The target is a bacterial thiaminase-2/PQQC domain-containing protein.

Target sequence: MYALLFAEPVLDRDVVRVGTREGIFSSPLIRACAHGDREAIRALLIGFWPFVQAFERAIDQRVGHLPLRPLVERFGQSRVKTFFSEARDAVREMKEEEGSHALLWVAGAKELGIDLNTDHYPQLSSIENLIQASTSEDPVEFFSWLAGVEYLAEELSAYLCHAPAFTRAFPSGRWIWGEAHNAHDHHGPSHLEIDEDLARAYHPSNDPEIVGATMTANIRRCIQLFDRAATQIQDTLAQSEKVS

Starting nanobody, numbered sequentially along the chain: QVQLVESGGGSVQAGGSLRLSCAASGNISSFKTVGWFRQAPGKEREGVAALLIKYGVAYYADSVKGRFTVSLDNAKNTVYLQMNSLKPEDTALYYCAAAKYAKYEGLYEPEGYDYWGQGTQVTVSA

The two are predicted to dock like this:
């Protein structure tokens, strides 16, 4: 089980959560989903699916290429041998959980009779940007980005799963993908804690203010790319010509 | 070492029903996914159904959708495959399989599963 290297966080997590929540509340697409708008819910599930689908692979690609040298230089060879094994196991476990989460997205779409075949829909540049951002070769950027995605998933799911008009759209009365992101059955550090710890471990500075500023900037970029994707999804998929 | 044992196979006329059982020797909830596969003579093994254990969510291949149902009995440590409206094309050796990790890619592929039973024969006559 992964043990955190750092006892104290470098992020003000409450401030990050407020900023993430504000990004979500400013999205007309997400607000329409919360009010039970079926075209908005369909657009959400179709539009973000290529990112959800690609996210497991993006994590897997990066896990195999995590560099050892910066960690050995900072922590010494003996400590890195144990830590790196635990870090790889933790990131692999996160990847495998994201595979489960993709299946839950599919299950939710199937409850609503939604076809997720990407050949049937336009490719969205904003979604390609989200996918590309998930492939950073810089571990500080990568784990900061992962943290941003985890903050977004948590806040989005908390908002929508507690919106009765949204959950009633599903025959089961629940959105199981969102519930999986709200579960508190973790017995070790959260994905957010792991991402922050690894971003800090790889950051060349020991100054927590510099590390925190770097991570906050990357997380804000993640929120901005999500907002652009939600806007493009709404403009392209939710405002499509209605069948007459 | 977890062992999977299928049972409940047999012969039935088209339109009939059978229920297969997959009993695990260890704790079946330690797995993320249980899948059902079948292999007809001269054909490759194909996935027909899967269950994501933690969430109770089932998935079905198009050829069996609406006719087959997967369920779990935690108390008996057993996964079931209820097969209704059986067709001669359903004739095959049926296997259960389990995986420690869930994967979107390969849910219906044998390579996605770590543990296998020995199989139980289902024969559907016209």
């Amino acid at each position: 089980m992964y043990a955190l290297l750092f006892a104290e966080p470098v992020l003000d997590r409450d401030v990050v959560r407020v900023g993430t929540r504000e990004g979500i509340f400013s999205s007309p697409l997400i607000r329409a989903c919360a009010h039970g708008d079926r075209e908005a819910i369909r657009a959400l599930l179709i539009g973000f699916w290529p990112f959800v689908q690609a996210f497991e692979r993006a994590i897997d690609q990066r896990v195999g290429h995590l560099p050892l040298r910066p960690l050995v230089e900072r922590f010494g060879q003996s400590r890195v041998k144990t830590f790196f094994s635990e870090a790889r196991d933790a990131v692999r476990e996160m990847k495998e959980e994201e595979g489960s989460h993709a299946l839950l997205w599919v299950a939710g779409a199937k409850e609503l009779g939604i076809d997720l075949n990407t050949d049937h829909y336009p490719q969205l540049s904003s979604i390609e940007n989200l996918i590309q951002a998930s492939t950073s070769e810089d571990p500080v950027e990568f784990f900061s980005w992962l943290a941003g995605v985890e903050y977004l998933a948590e806040e989005l799911s908390a908002y929508l799963c507690h919106a009765p008009a949204f959950t009633r759209a599903f025959p089961s009365g629940r959105w199981i993908w969102g519930e999986a992101h709200n579960a508190h059955d973790h017995h070790g550090p959260s994905h957010l804690e792991i991402d922050e710890d690894l971003a800090r471990a790889y950051h060349p500075s020991n100054d927590p203010e510099i590390v925190g500023a770097t991570m906050t900037a990357n997380i804000r970029r993640c929120i901005q790319l999500f907002d652009r994707a939600a806007t493009q999804i709404q403009d392209t998929l939710a405002q499509s010509e209605k069948v007459s | 070492q977890v062992q999977l044992v299928e049972s409940g196979g047999g012969s039935v006329q088209a339109g009939g029903s059978l229920r297969l059982s997959c009993a695990a020797s260890g704790n079946i909830s330690s797995f993320k996914t249980v899948g059902w596969f079948r292999q007809a003579p001269g054909k490759e093994r194909e996935g027909v159904a899967a269950l994501l254990i933690k969430y109770g969510v089932a998935y079905y291949a198009d050829s069996v959708k609406g006719r087959f149902t997967v369920s779990l009995d935690n108390a008996k440590n057993t996964v079931y495959l209820q097969m209704n409206s059986l067709k001669p094309e359903d004739t095959a050796l049926y296997y259960c399989a389990a995986a420690k990790y869930a994967k979107y890619e390969g849910l219906y592929e044998p390579e996605g599963y770590d543990y296998w039973g020995q199989g139980t024969q289902v024969t559907v006559s016209a």

All structures and binding outcomes here are predictions from modelled interfaces, not measurements.

The first mutant changes the binder's glutamate 105 to alanine, at a CDR3 position that forms a salt bridge with target Arg57. This substitution is predicted to be highly unfavorable to binding. The mutant finds no reliable binding orientation, suggesting that the charge pair helps anchor the loop, and the starting design remains the incumbent.

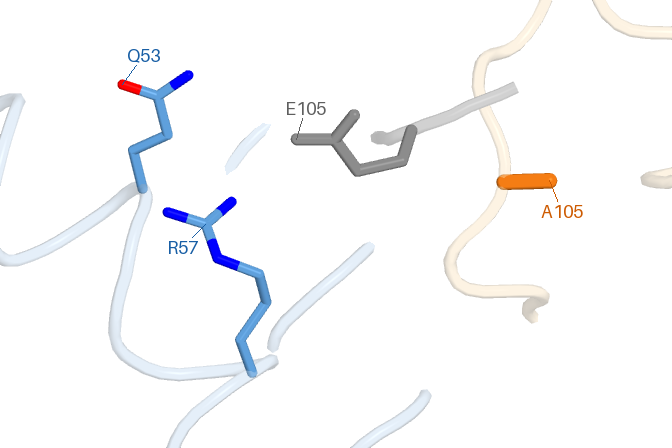
Glutamate 105 to alanine, overlaid on the starting pose near target Gln53 and Arg57, with the old side chain gray, the new one orange and target residues blue. These views use one predicted model apiece and draw its polar contacts as dashes; the text goes by what most predictions agree on, which may be fewer bonds.

The next mutant combines tyrosine 101 to alanine with tyrosine 108 to phenylalanine, both in CDR3. Tyr101 rests against target Glu96, while Tyr108 has no persistent contact. With these in place, predicted binding is stronger, and the mutant becomes the incumbent. Ala101 still meets Glu96, Phe108 stays uninvolved, and binder Leu52 gains target Ser100. Binder Lys65 also leaves the vicinity of target Lys110, which may ease repulsion, though neither substitution can be credited alone.

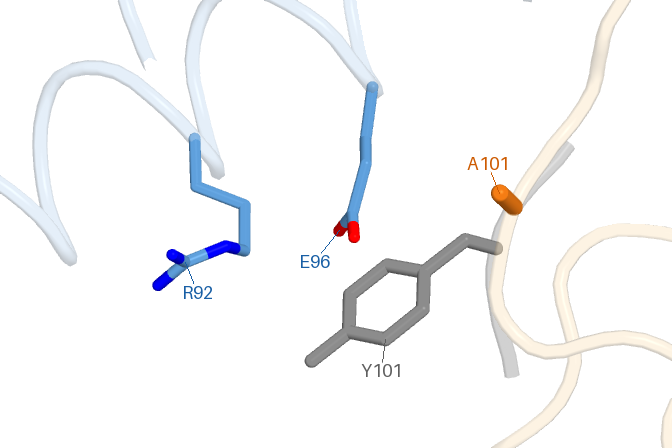
Tyrosine 101 to alanine, with target Arg92 and Glu96.

Lysine 32 to arginine, in CDR1, is paired with glycine 106 to alanine, in CDR3. Lys32 lies against target Glu96, and Gly106 makes no lasting contact. The model rates this mutant a superior binder, and both substitutions are carried forward. Arg32 keeps Glu96 and adds a salt bridge to target Glu93, plausibly through its broader charged group. Ala106 makes no stable contact but may stiffen the loop. Binder Tyr59 and Tyr104 also gain target Ala107 and Asn117, respectively.

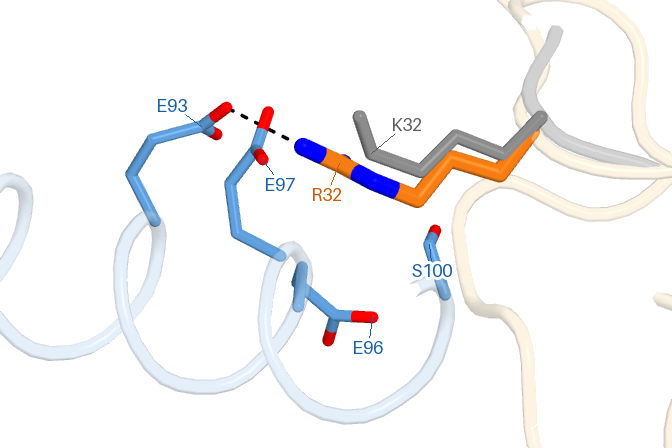
Lysine 32 to arginine, with target Glu93, Glu96, Glu97 and Ser100.

Alanine 101 to lysine is tested with tyrosine 104 to threonine. Ala101 only grazes target Glu96, whereas Tyr104, in CDR3, contacts target Trp49, Leu103 and Val106 and hydrogen-bonds to Asn117. There is reason to expect much weaker binding than for the incumbent. Lys101 lies against Glu96 without forming a salt bridge, and Thr104 retains only Leu103. Threonine is probably too short to cover this hydrophobic patch.

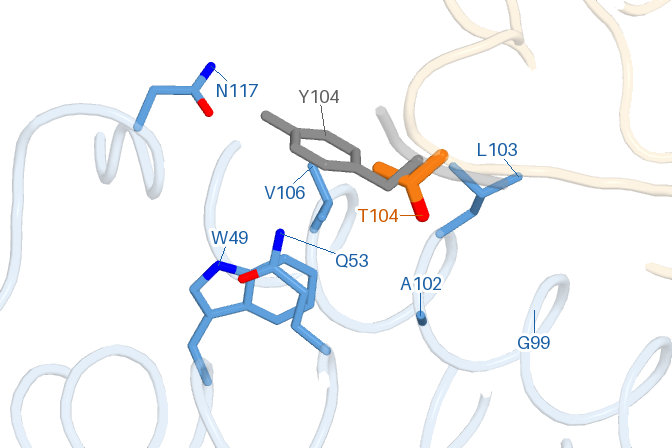
Tyrosine 104 to threonine, with target Trp49, Leu103, Val106 and Asn117.

Arginine 32 to asparagine, with alanine 102 to serine in CDR3, alters the residues that bridge to target Glu93 and rest on target Ser100, respectively. The pair appears unfavorable to predicted binding. Both new side chains merely brush the target, and binder Tyr104 loses target Asn117. The missing salt bridge is a likely cost, since asparagine is short and uncharged, but serine may contribute.

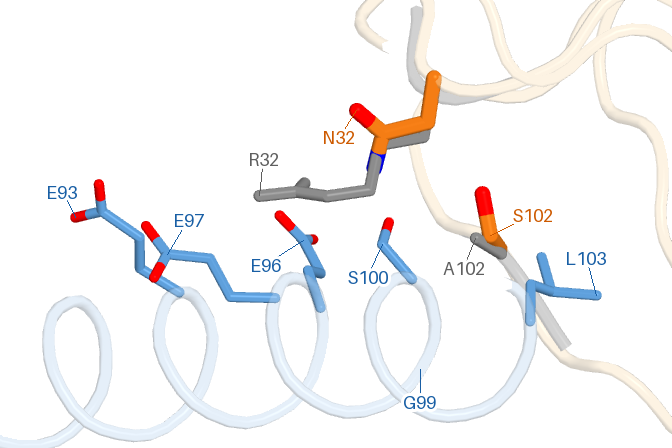
Arginine 32 to asparagine and alanine 102 to serine, with target Glu93, Glu96, Gly99 and Ser100.

Alanine 101 to serine is made alone, at the position in light contact with target Glu96. With serine in place, modelled binding is stronger, and this mutant becomes the incumbent. Ser101 hydrogen-bonds to Glu96. The gain probably comes from offering the carboxylate a donor while adding little bulk.

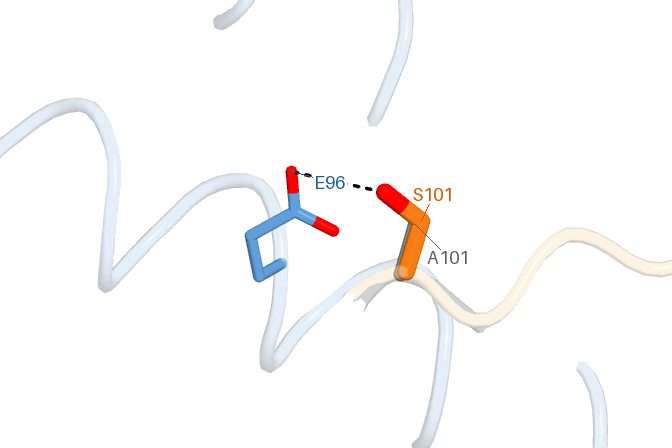
Alanine 101 to serine, with target Glu96.

Tyrosine 59 to tryptophan, in CDR2, accompanies glutamate 105 to alanine. Tyr59 contacts target Leu103 and Ala107 and hydrogen-bonds to the Leu103 backbone, while Glu105 pairs with target Arg57. The mutant is predicted to be a far inferior binder. Trp59 keeps only its packing against Leu103, the Arg57 bridge disappears, and binder Tyr104 loses target Trp49. Ala105 was already damaging alone, so the cost of tryptophan is uncertain.

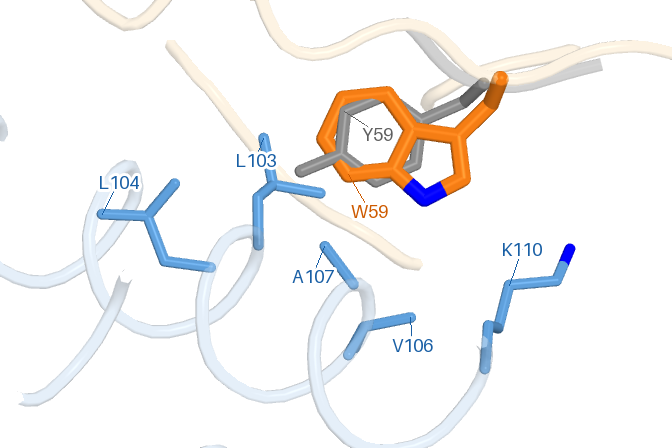
Tyrosine 59 to tryptophan, with target Leu103, Ala107 and Lys110.

Tyrosine 59 to isoleucine is combined with alanine 102 to phenylalanine, replacing the hydrogen-bond partner of target Leu103 and the methyl group against target Ser100. The expectation is that these substitutions greatly weaken binding. The model settles on no dependable complex. Isoleucine's side chain cannot hydrogen-bond, and phenylalanine may crowd the target helix; either could be responsible.

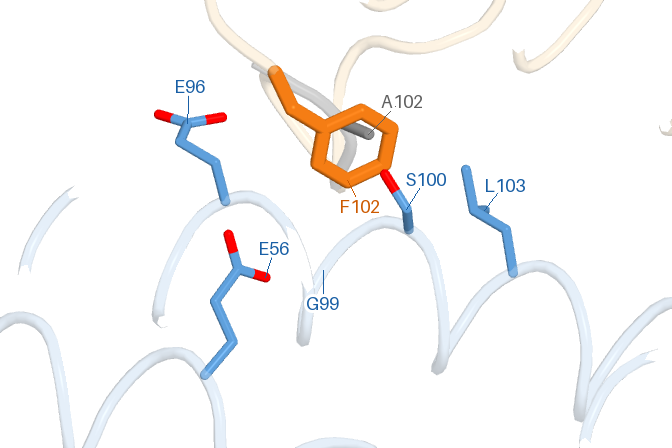
Alanine 102 to phenylalanine, with target Glu96, Gly99, Ser100 and Leu103.

Another mutant carries arginine 32 to lysine and, in CDR3, lysine 103 to arginine. Arg32 engages target Glu93 and Glu96, while binder Lys103 skims target Glu56 and Leu103. In the model, the exchange is unfavorable to binding. Lys32 keeps Glu96 but loses the Glu93 bridge, and Arg103 lies against Glu56 without forming one. Positive charge alone therefore seems insufficient at position 32.

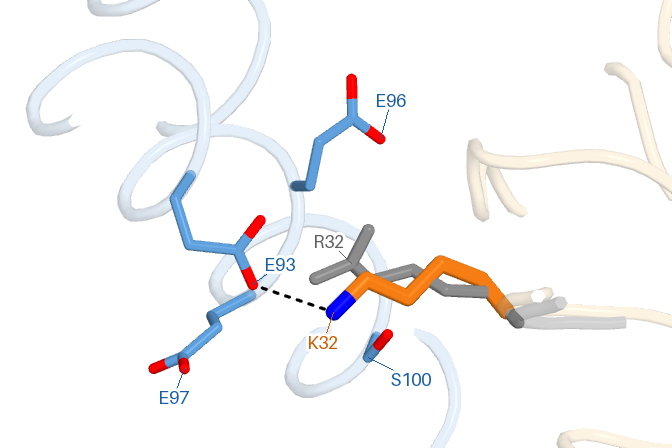
Arginine 32 to lysine, with target Glu93, Glu96, Glu97 and Ser100.

Lysine 103 to tyrosine is joined by glutamate 105 to isoleucine. The lysine has marginal contact with target Glu56 and Leu103, and the glutamate pairs with target Arg57. With these in place, computed binding is far weaker than for the incumbent. No convincing pose emerges. As with alanine at position 105, loss of the negative charge could suffice, leaving the effect of Tyr103 unknown.

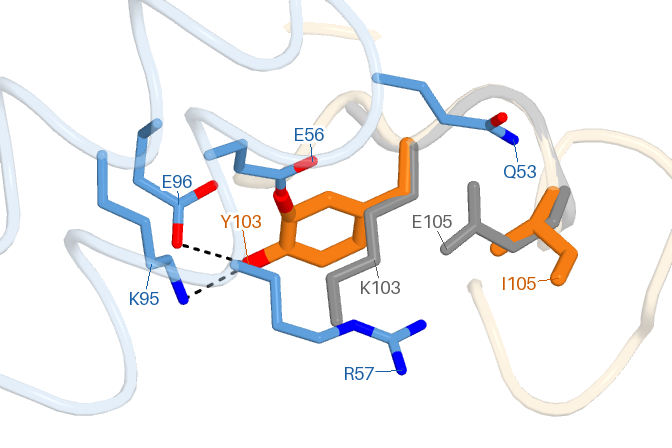
Lysine 103 to tyrosine and glutamate 105 to isoleucine, with target Gln53, Glu56 and Arg57.

Tyrosine 55 to isoleucine, in CDR2, is tested with tyrosine 104 to phenylalanine. Tyr55 sits against target Leu104 and Ala180, and binder Tyr104 against target Trp49, Leu103 and Val106. This mutant is expected to be a much poorer binder. Its placement on the target is uncertain, so contacts offer no explanation. Phenylalanine preserves a ring whereas isoleucine does not, making position 55 the likelier cause.

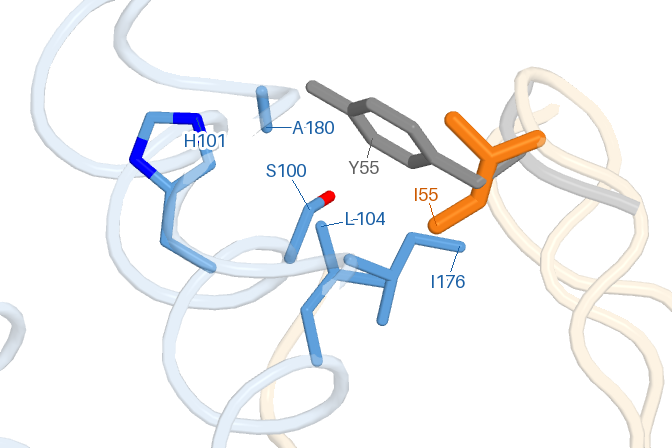
Tyrosine 55 to isoleucine, overlaid on the incumbent's pose near target Leu104, Ile176 and Ala180.

Serine 101 to tyrosine and alanine 102 to glutamine enlarge the residues that hydrogen-bond to target Glu96 and touch target Ser100, respectively. There is reason to expect that they make binding far weaker. The mutant has no well-defined bound position. The starting design accommodated Tyr101, so crowding by Gln102, alone or alongside the tyrosine, is a plausible cause.

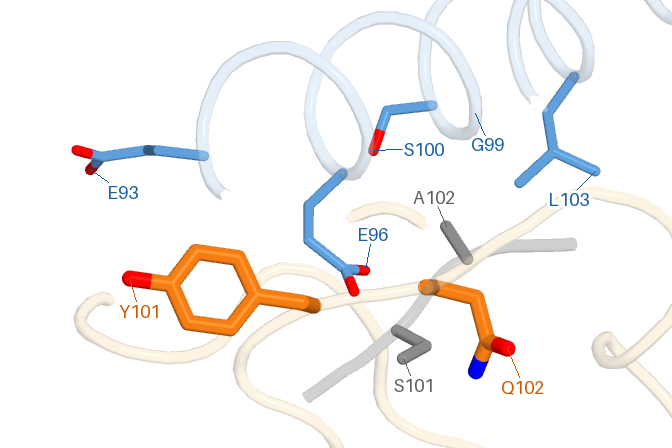
Serine 101 to tyrosine and alanine 102 to glutamine, with target Glu96, Gly99 and Ser100.

Tyrosine 104 to aspartate changes only the ring that covers target Trp49, Leu103 and Val106. The substitution is predicted to be very unfavorable to binding. No credible complex results. A short, charged side chain is presumably a poor match for this nonpolar surface, where it would give up water with little compensation.

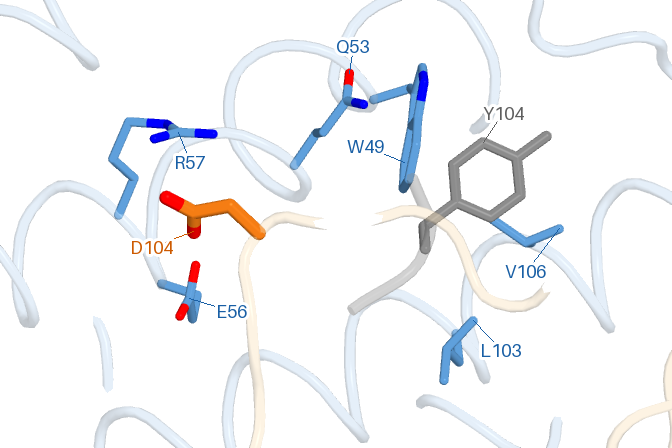
Tyrosine 104 to aspartate, overlaid on the incumbent's pose near target Trp49, Leu103 and Val106.

Arginine 32 to glutamine is paired with tyrosine 59 to isoleucine, replacing partners of target Glu93 and of the target Leu103 backbone. With both in place, predicted binding is much weaker. Gln32 hydrogen-bonds to target Ser100 instead, and Ile59 contacts target Ala107 and Lys110 but not Leu103. Binder Ser101 and Ala102 also lose their partners, suggesting that the interface shifts when both anchors go.

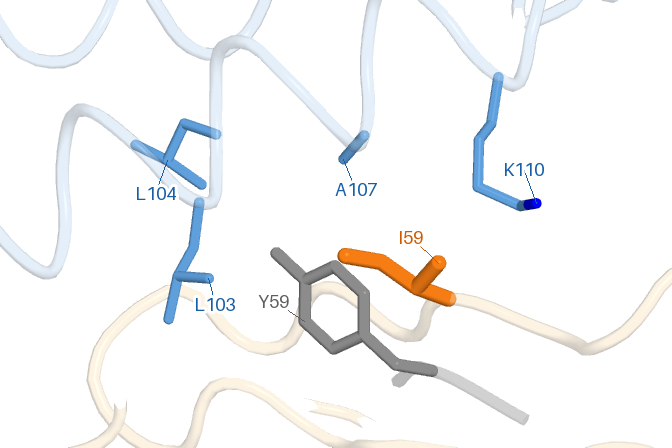
Tyrosine 59 to isoleucine, with target Leu103, Ala107 and Lys110.

Tyrosine 104 to phenylalanine is now made alone, at the ring facing target Trp49, Leu103 and Val106. The mutant is modelled as a roughly equivalent binder, and the incumbent stays. Phe104 keeps these contacts and also touches target Asn117. The ring evidently matters more than the hydroxyl, which further implicates Ile55 in the earlier pairing.

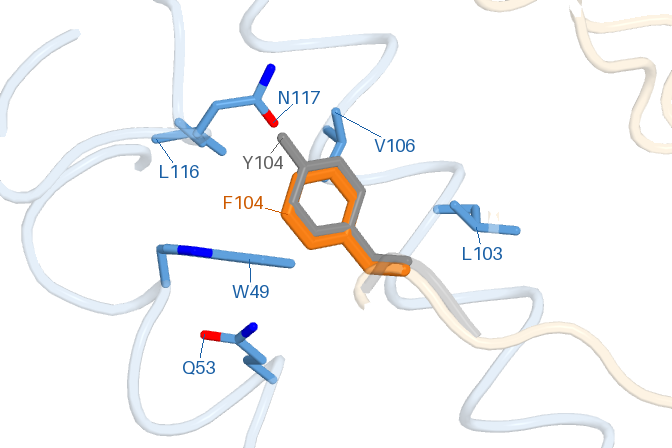
Tyrosine 104 to phenylalanine, with target Trp49, Leu103, Val106 and Asn117.

Tyrosine 59 to histidine alters the residue that touches target Ala107 and both packs against and hydrogen-bonds to target Leu103. Binding is expected to be neither appreciably stronger nor weaker, so the incumbent is retained. His59 preserves these interactions, adds target Val106 and hydrogen-bonds to target Lys110, while binder Leu52 loses target Ser100. A smaller ring apparently serves if it keeps the backbone hydrogen bond.

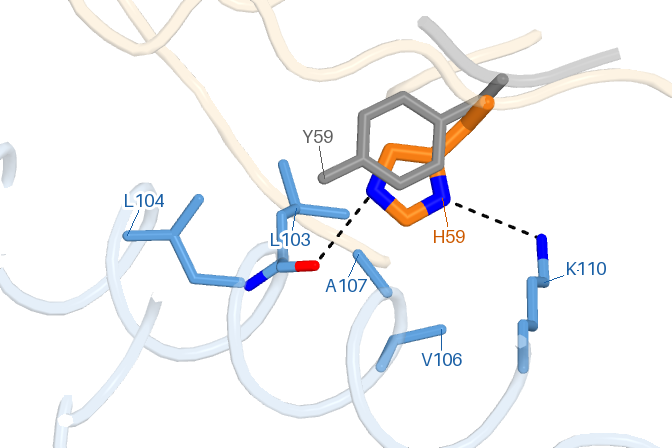
Tyrosine 59 to histidine, with target Leu103, Val106, Ala107 and Lys110.

Tyrosine 55 to glutamate accompanies tyrosine 59 to phenylalanine. Tyr55 contacts target Leu104 and Ala180, and Tyr59 holds the target Leu103 backbone. The combination appears highly unfavorable to predicted binding. Glu55 lies against target Leu104 and Ile176, Phe59 packs without the hydrogen bond, and binder Arg32 loses target Glu93 and Glu96. A charge on nonpolar surface and the missing hydroxyl may both contribute.

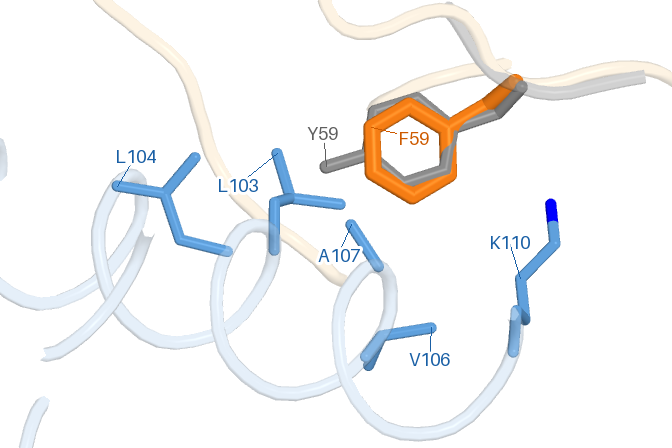
Tyrosine 59 to phenylalanine, with target Leu103, Val106 and Ala107.

The best design overall is the incumbent established by Ser101. It carries lysine 32 to arginine, tyrosine 101 to serine, glycine 106 to alanine and tyrosine 108 to phenylalanine, and is predicted to bind far better than the starting nanobody, with a confidently modelled interface.

Final sequence: QVQLVESGGGSVQAGGSLRLSCAASGNISSFRTVGWFRQAPGKEREGVAALLIKYGVAYYADSVKGRFTVSLDNAKNTVYLQMNSLKPEDTALYYCAAAKSAKYEALFEPEGYDYWGQGTQVTVSA

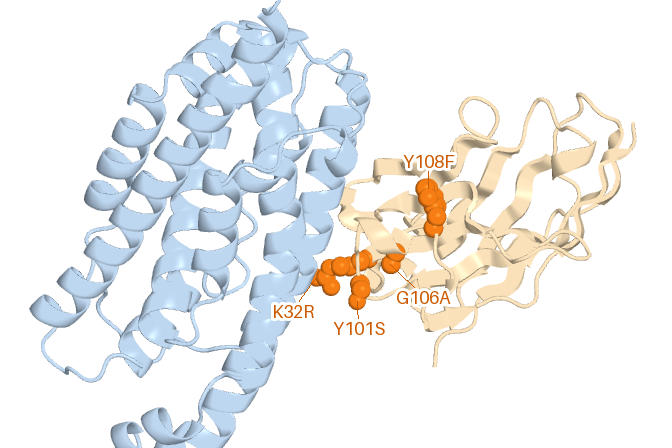
The final complex, with the target pale blue, the binder pale orange and side chains that differ from the start as orange spheres.

The predictions favor a binder that covers the hydrophobic surface around target Leu103 and Leu104 and satisfies the charges beside it. Binder position 104 needs an aromatic ring, tyrosine or phenylalanine, against target Trp49, Leu103 and Val106. Position 59 suits tyrosine or histidine, which hydrogen-bond to the target Leu103 backbone. Binder Leu52, Tyr55 and Leu107 complete the packing, although the leucines were never varied. Among polar contacts, the models favor binder Glu105 opposite target Arg57, Arg32 opposite target Glu93 and Ser101 opposite target Glu96, with a small alanine at 102 against target Ser100.

The clearest changes to avoid are removing the charge at binder position 105 and placing aspartate at 104. Replacing Arg32 or Tyr55, enlarging Ala102 and losing the hydrogen bond at 59 also look unfavorable, though that evidence comes only from paired substitutions.